# Minibinder mutations against ribosomal protein bS6

The target is small ribosomal subunit protein bS6 from unclassified Actinomycetota.

Target sequence: MNSYELVLILRTDVADEERTAVLERTKEIITGDKGAIVKIDEWGKRRLAYEIKDALDGVYYILYFEATVKTLDEVTRVLGITDNVLRFMPIRHERPFGALQPAAATASGAEQA

Starting binder: SRPALLLAFSRELRELIVAFDETAADAREQGDRAGLERQSRRYLGKMEAVRDRMERALPGSPTAASIYNALKNFLEETIRPAFAQ

Folding the sequences together gives this model.
Amino acid sequence: MNSYELVLILRTDVADEERTAVLERTKEIITGDKGAIVKIDEWGKRRLAYEIKDALDGVYYILYFEATVKTLDEVTRVLGITDNVLRFMPIRHERPFGALQPAAATASGAEQA
Amino acid sequence: SRPALLLAFSRELRELIVAFDETAADAREQGDRAGLERQSRRYLGKMEAVRDRMERALPGSPTAASIYNALKNFLEETIRPAFAQ
């Protein structure tokens, strides 16, 4: 079981529901195999430095999750064949992601300065 | 804490990549190839400055090195095709 940060860039020229479907599919793969979603940050629509699959902008998401390497491999495989996905990159962190707990009040002062 | 520090550095590196995308898109839209080259060098330098801070804060950390290398590679794979067009 590892902690992963996933940079995910999706097409802007599809309906919101289609982007949501990609996110939901990704979450299903993770949670369906003993994983857990810790947080999803939505950075919004941003311009790209170069054209990817005829797109000049993309919608940026950062997913933080706990999963096995096998689960990450399946996420990578599925994202790699999904037309609405422009780019993605997983980044392995140290377990656990406890410091990301969305319960903001876990006393922001208790974990760091 | 070390996990919090690693996440903060990762976020900082990601923010640099996003900022580069915006400035590179501006340069390309204006046909400013010299500007694109300048911004590429500038942002690679900014990444290296973050790496130096990561090394000081987390000396010899394999995880910190792996995070830096992944995000630097992501930026380099952005720069390369931006010039190739």

All structures here are computed, as is every verdict on whether binding rises, falls or holds; nothing is measured.

## D21Q

Binder D21, in helix 1, rests against target L48 and A49 and hydrogen-bonds to Y60. On a quick pass, D21Q seems to hurt predicted binding. Glutamine keeps those contacts, but binder R2 and L6 lose target E94, so the longer side chain may shift the helix.

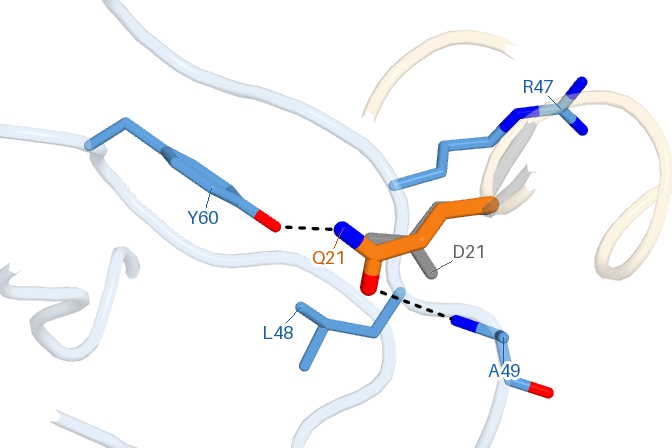
D21Q near target L48, A49 and Y60, with the old side chain gray, the new one orange and target residues blue. Here and below, any dashes link polar atoms that lie close in one sampled model; the text counts only contacts that most of the models share.

## F74Y

Binder F74, in helix 3, lies against target R87 and M89, with a backbone hydrogen bond to R87. In the F74Y variant, the predicted interaction is greatly weakened. No reliable pose emerges, so I can only guess that the added hydroxyl suits this largely nonpolar spot poorly.

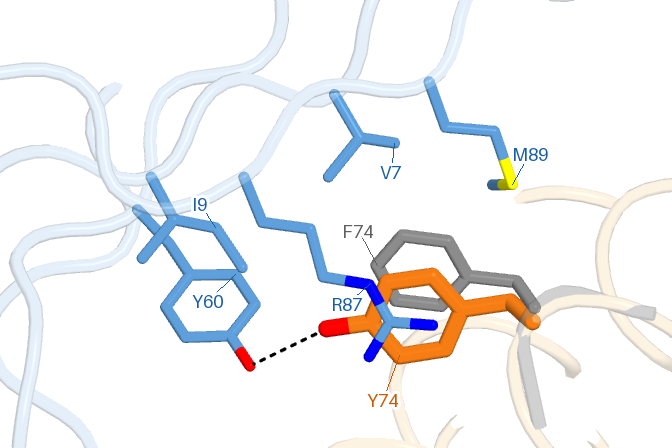
F74Y with target V7, I9, Y60, R87 and M89.

## R11K

Binder R11, in helix 1, has no consistent target contact. With R11K, predicted binding goes up. Lysine finds no stable partner either, so the contacts don't explain the gain. This variant becomes the parent.

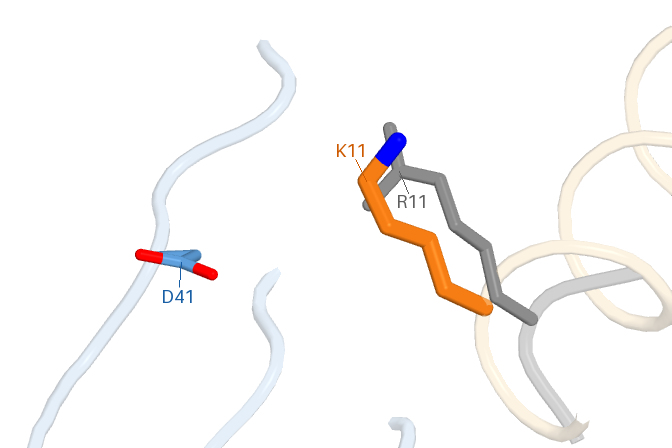
R11K near target D41.

## T63N

Binder T63, in helix 3, touches target H93 and E94 and hydrogen-bonds to E94. Introduced into this binder, T63N is predicted to be about neutral. Asparagine bonds to the backbone of target R92 and E94, while binder R2 loses its salt bridge to E94. Gains and losses may cancel, and T63 stays.

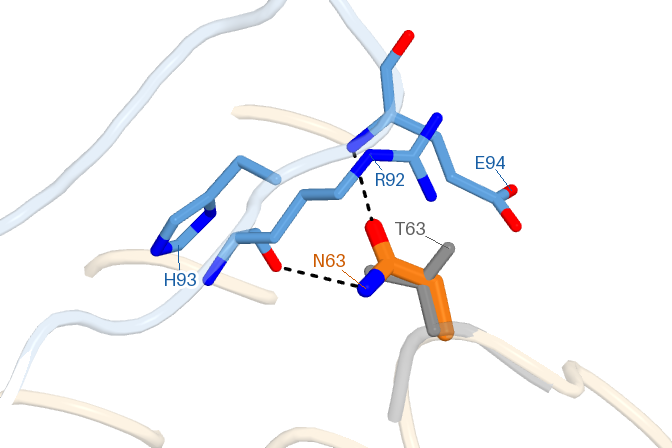
T63N beside target R92, H93 and E94.

## P81L

Binder P81, late in helix 3, sits against target Y50. Under P81L, the modelled interaction is favoured. Leucine keeps that contact, and binder E77 gains a salt bridge to target R87. Replacing proline probably steadies the helix while offering the ring a good hydrophobic partner. L81 carries forward.

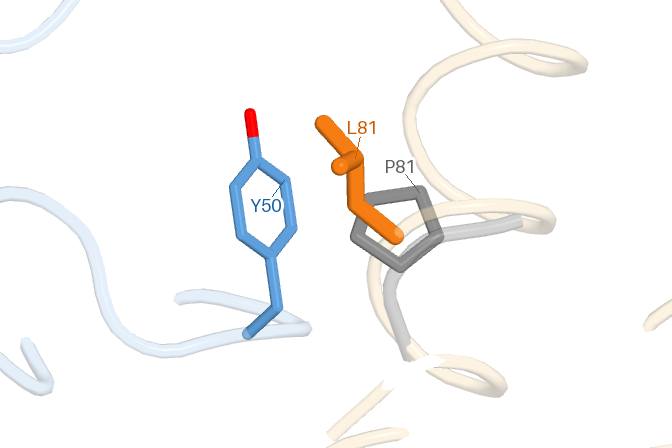
P81L beside target Y50.

## P3Q

Binder P3, at the start of helix 1, only grazes target E94 and P96. P3Q looks very damaging to predicted binding. Glutamine reaches target F97 and the R95 backbone, but binder R2 ends up near the like-charged R95, and L6 loses target E94. Proline may help position this end.

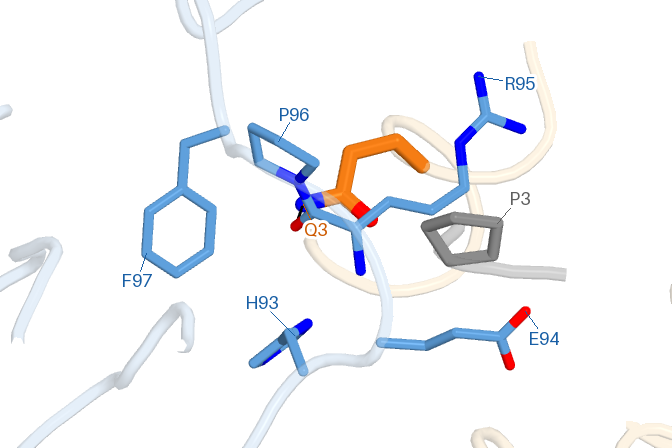
P3Q with target H93 through F97.

## D26T

Binder D26, in helix 1, forms a salt bridge with target R47. With D26T, the computed interaction is preserved. Threonine hydrogen-bonds to R47 instead, which may suffice because binder E22 and E29 still supply negative charge. The parent is unchanged.

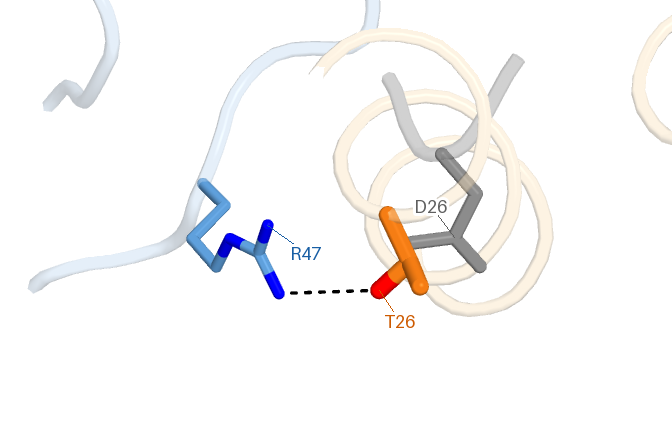
D26T beside target R47.

## A82H

Binder A82, near the end of helix 3, nestles against target A49. Predicted binding drops sharply with A82H. Histidine hydrogen-bonds to the A49 backbone but loses the close nonpolar contact, which suggests there is little room for a ring.

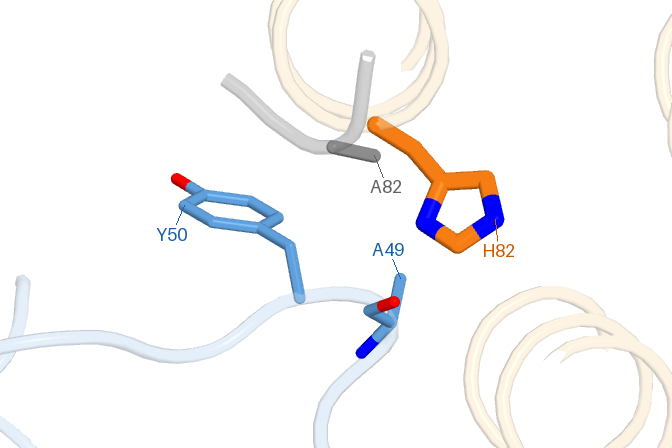
A82H near target A49 and Y50.

## T78E

Binder T78, in helix 3, touches target Y50 and hydrogen-bonds to R87. T78E is a major setback for predicted binding. Glutamate gains a salt bridge to R87 and a hydrogen bond to Y50, yet binder R2 and L6 lose target E94. Accommodating the longer side chain may disturb the overall fit.

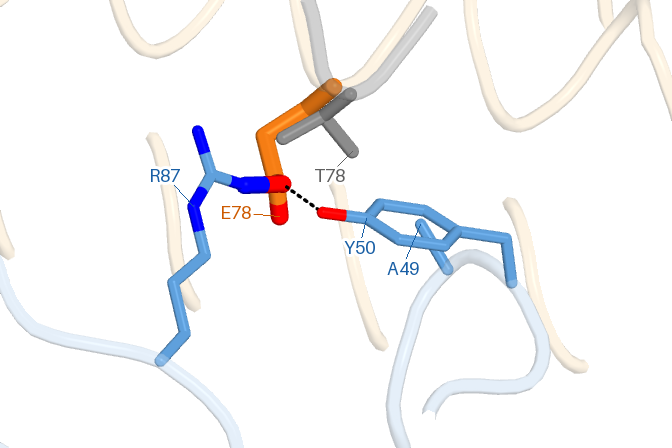
T78E with target A49, Y50 and R87.

## T63K+A82V

Binder T63 contacts target H93 and E94, while binder A82 meets target A49. Under this pair, the modelled interaction is disfavoured. Lysine brings positive charge close to target R92, and valine touches both A49 and Y50. Repulsion or crowding could be responsible; neither mutation is tested alone.

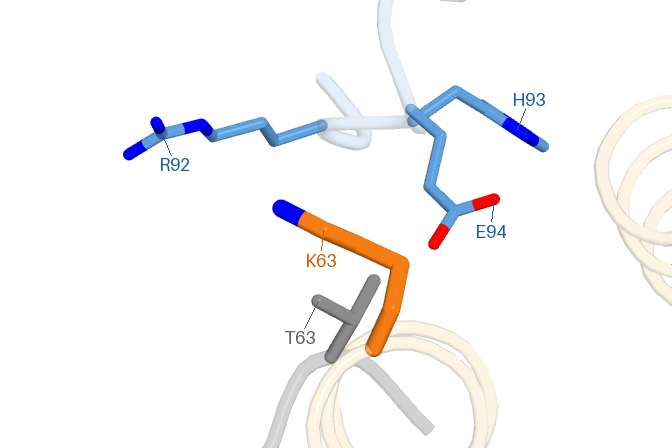
T63K near target R92, H93 and E94.

## R14L+T63V

Binder R14, in helix 1, lies across target V7, W43 and I62, salt-bridges to E5 and hydrogen-bonds to Y64. Binder T63 hydrogen-bonds to target E94. Together, the mutations seem to help predicted binding.

Those polar bonds disappear, but leucine still covers V7, W43 and I62, and valine still meets H93 and E94. Burying polar groups means stripping away their water, so nonpolar replacements may come out ahead. The credit can't be divided, and both mutations join the parent.

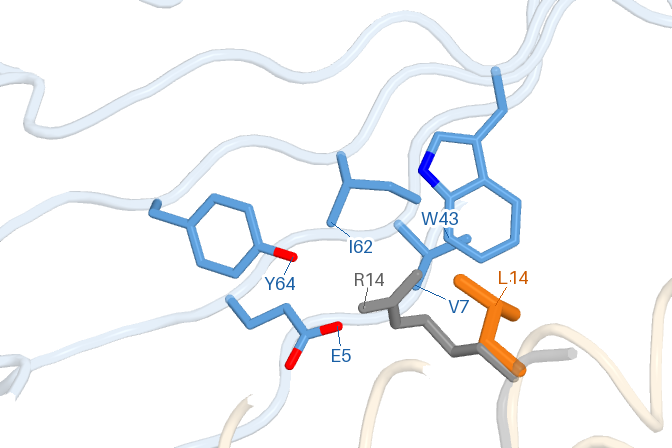
R14L with target E5, V7, W43, I62 and Y64.

## L7M+L71I

Binder L7, in helix 1, touches target Y64, H93 and F97; binder L71, in helix 3, touches target M89 and I91. In this variant, the predicted interaction holds. Methionine loses H93 and isoleucine loses M89, but the remaining hydrophobic contacts apparently suffice. Both leucines stay.

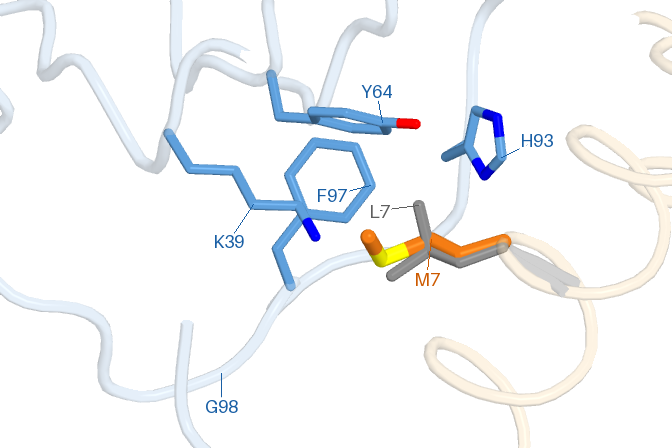
L7M near target Y64, H93 and F97.

## E22Q

Binder E22, in helix 1, salt-bridges to target R47 and hydrogen-bonds to its backbone. With E22Q, predicted binding stays put. Glutamine gives up the salt bridge but keeps the backbone bond, so this charge looks dispensable. The parent keeps E22.

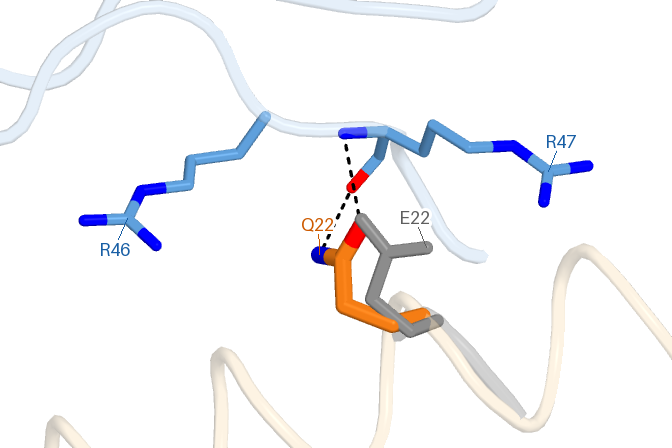
E22Q beside target R46 and R47.

## L7I+D26S

Binder L7 sits among target Y64, H93 and F97, and binder D26 pairs with target R47. The combination is a neutral change for computed binding. Isoleucine retains Y64 and F97, and serine hydrogen-bonds to R47. Both sites again seem tolerant, and neither mutation is kept.

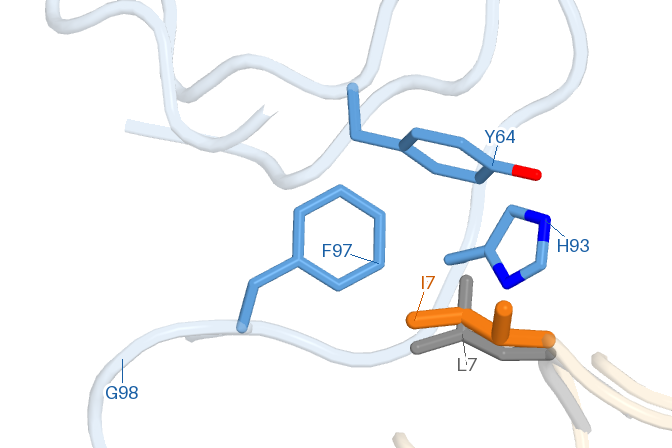
L7I near target Y64, H93 and F97.

## A4E

Binder A4, early in helix 1, just brushes target A99. Under A4E, the interaction is expected to be essentially unaffected. Glutamate makes no lasting contact and probably faces solvent. A4 stays.

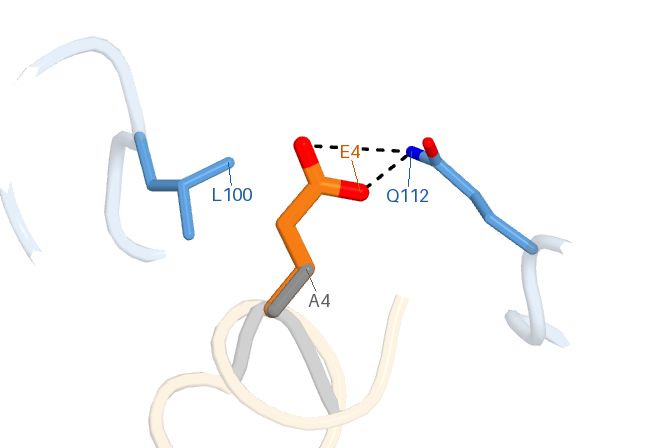
A4E near target L100 and Q112, with the old binder overlaid on the new pose.

## F20N

Binder F20, in helix 1, has only a glancing contact with target A49. F20N seems neutral for predicted binding. Asparagine has no regular target partner, suggesting that the ring adds little to the interface. The parent is retained.

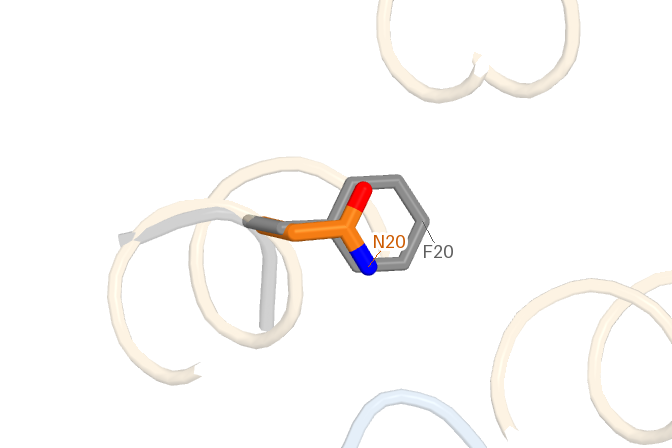
F20N, with the old binder overlaid on the new pose and no target residue close enough to draw.

## D21W+A82R

Binder D21 contacts target L48, A49 and Y60, and binder A82 also meets A49. In this variant, the modelled interaction is severely weakened. The pose shifts: tryptophan lies against target V7, Y60 and M89, arginine finds no steady partner, and binder R2 and L6 lose target E94. Bulk at either position could be the cause, consistent with the earlier mutations there.

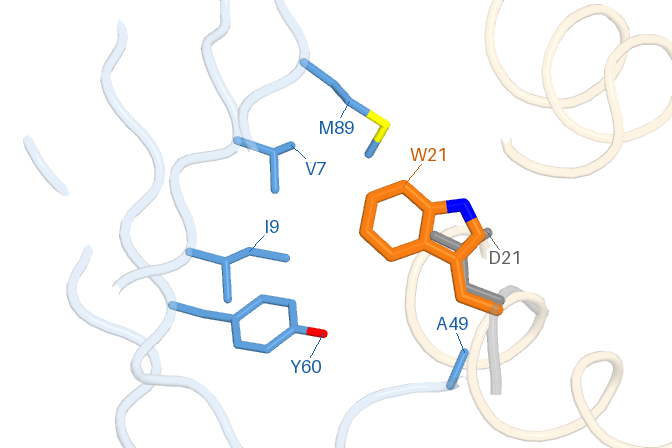
D21W with target V7, I9, A49, Y60 and M89, with the old binder overlaid on the new pose.

## L14Y+E22V

Binder L14 covers target V7, W43 and I62, while binder E22 bonds to target R47. With this pair, predicted binding falls steeply. Tyrosine adds a hydrogen bond to target E5, valine scarcely reaches R47, and binder R2 and L6 again lose target E94. A rigid ring may fit poorly, or the lost R47 backbone bond, which E22Q preserves, may matter. This variant can't separate the two.

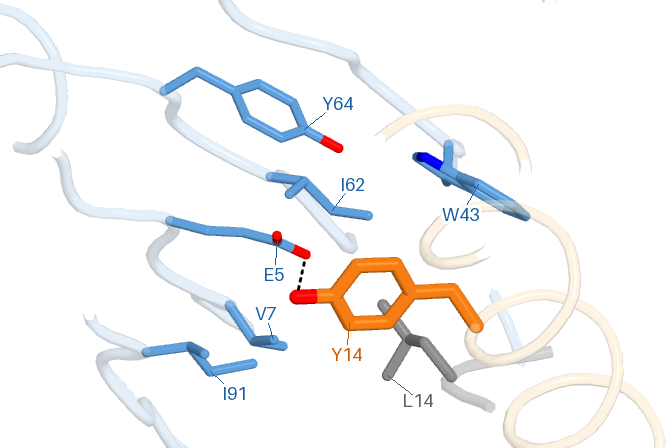
L14Y with target E5, V7, W43, I62, Y64 and I91.

## The final design and what bS6 wants

The best design is R11K+R14L+T63V+P81L, with a confidently modelled interface and much better predicted binding than the start.

Final binder: SRPALLLAFSKELLELIVAFDETAADAREQGDRAGLERQSRRYLGKMEAVRDRMERALPGSPVAASIYNALKNFLEETIRLAFAQ

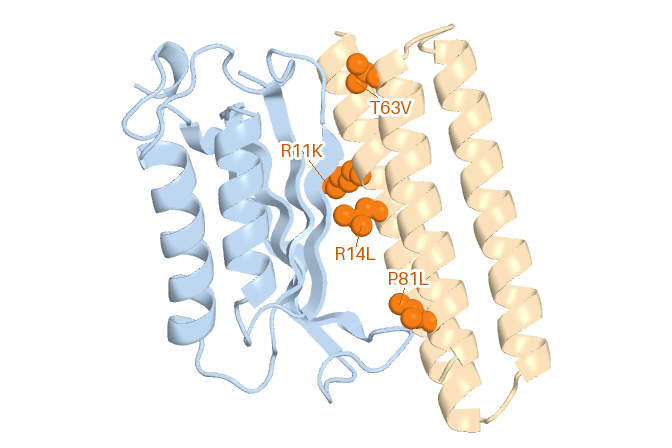
The final complex, with the target pale blue, the binder pale orange and the mutated side chains as orange spheres.

The predictions favour nonpolar side chains from helices 1 and 3 across the target's strands. Binder L14 and V18 cover the area around target W43, while binder I67, L71 and F74 span target I91, M89 and R87. Keep phenylalanine at 74. Leucine at 14 and valine at 63 are favoured as a pair, and position 7 appears to accept several aliphatic shapes.

Around target A49 and Y50, the models prefer compact binder residues at D21, T78 and A82, with leucine over proline at 81. Target R47 draws the binder's acidic E22, D26 and E29, although 22 or 26 can take a neutral hydrogen-bonding residue. Lysine is favoured at 11 for unclear reasons, and proline at 3.

The predictions argue against extra bulk at binder positions 21, 78 and 82, a hydroxyl on F74, and possibly positive charge near target R92. A new polar bond is no guarantee of a gain, and several unfavourable variants lose contacts between the start of helix 1 and target E94, so check the whole interface after each mutation.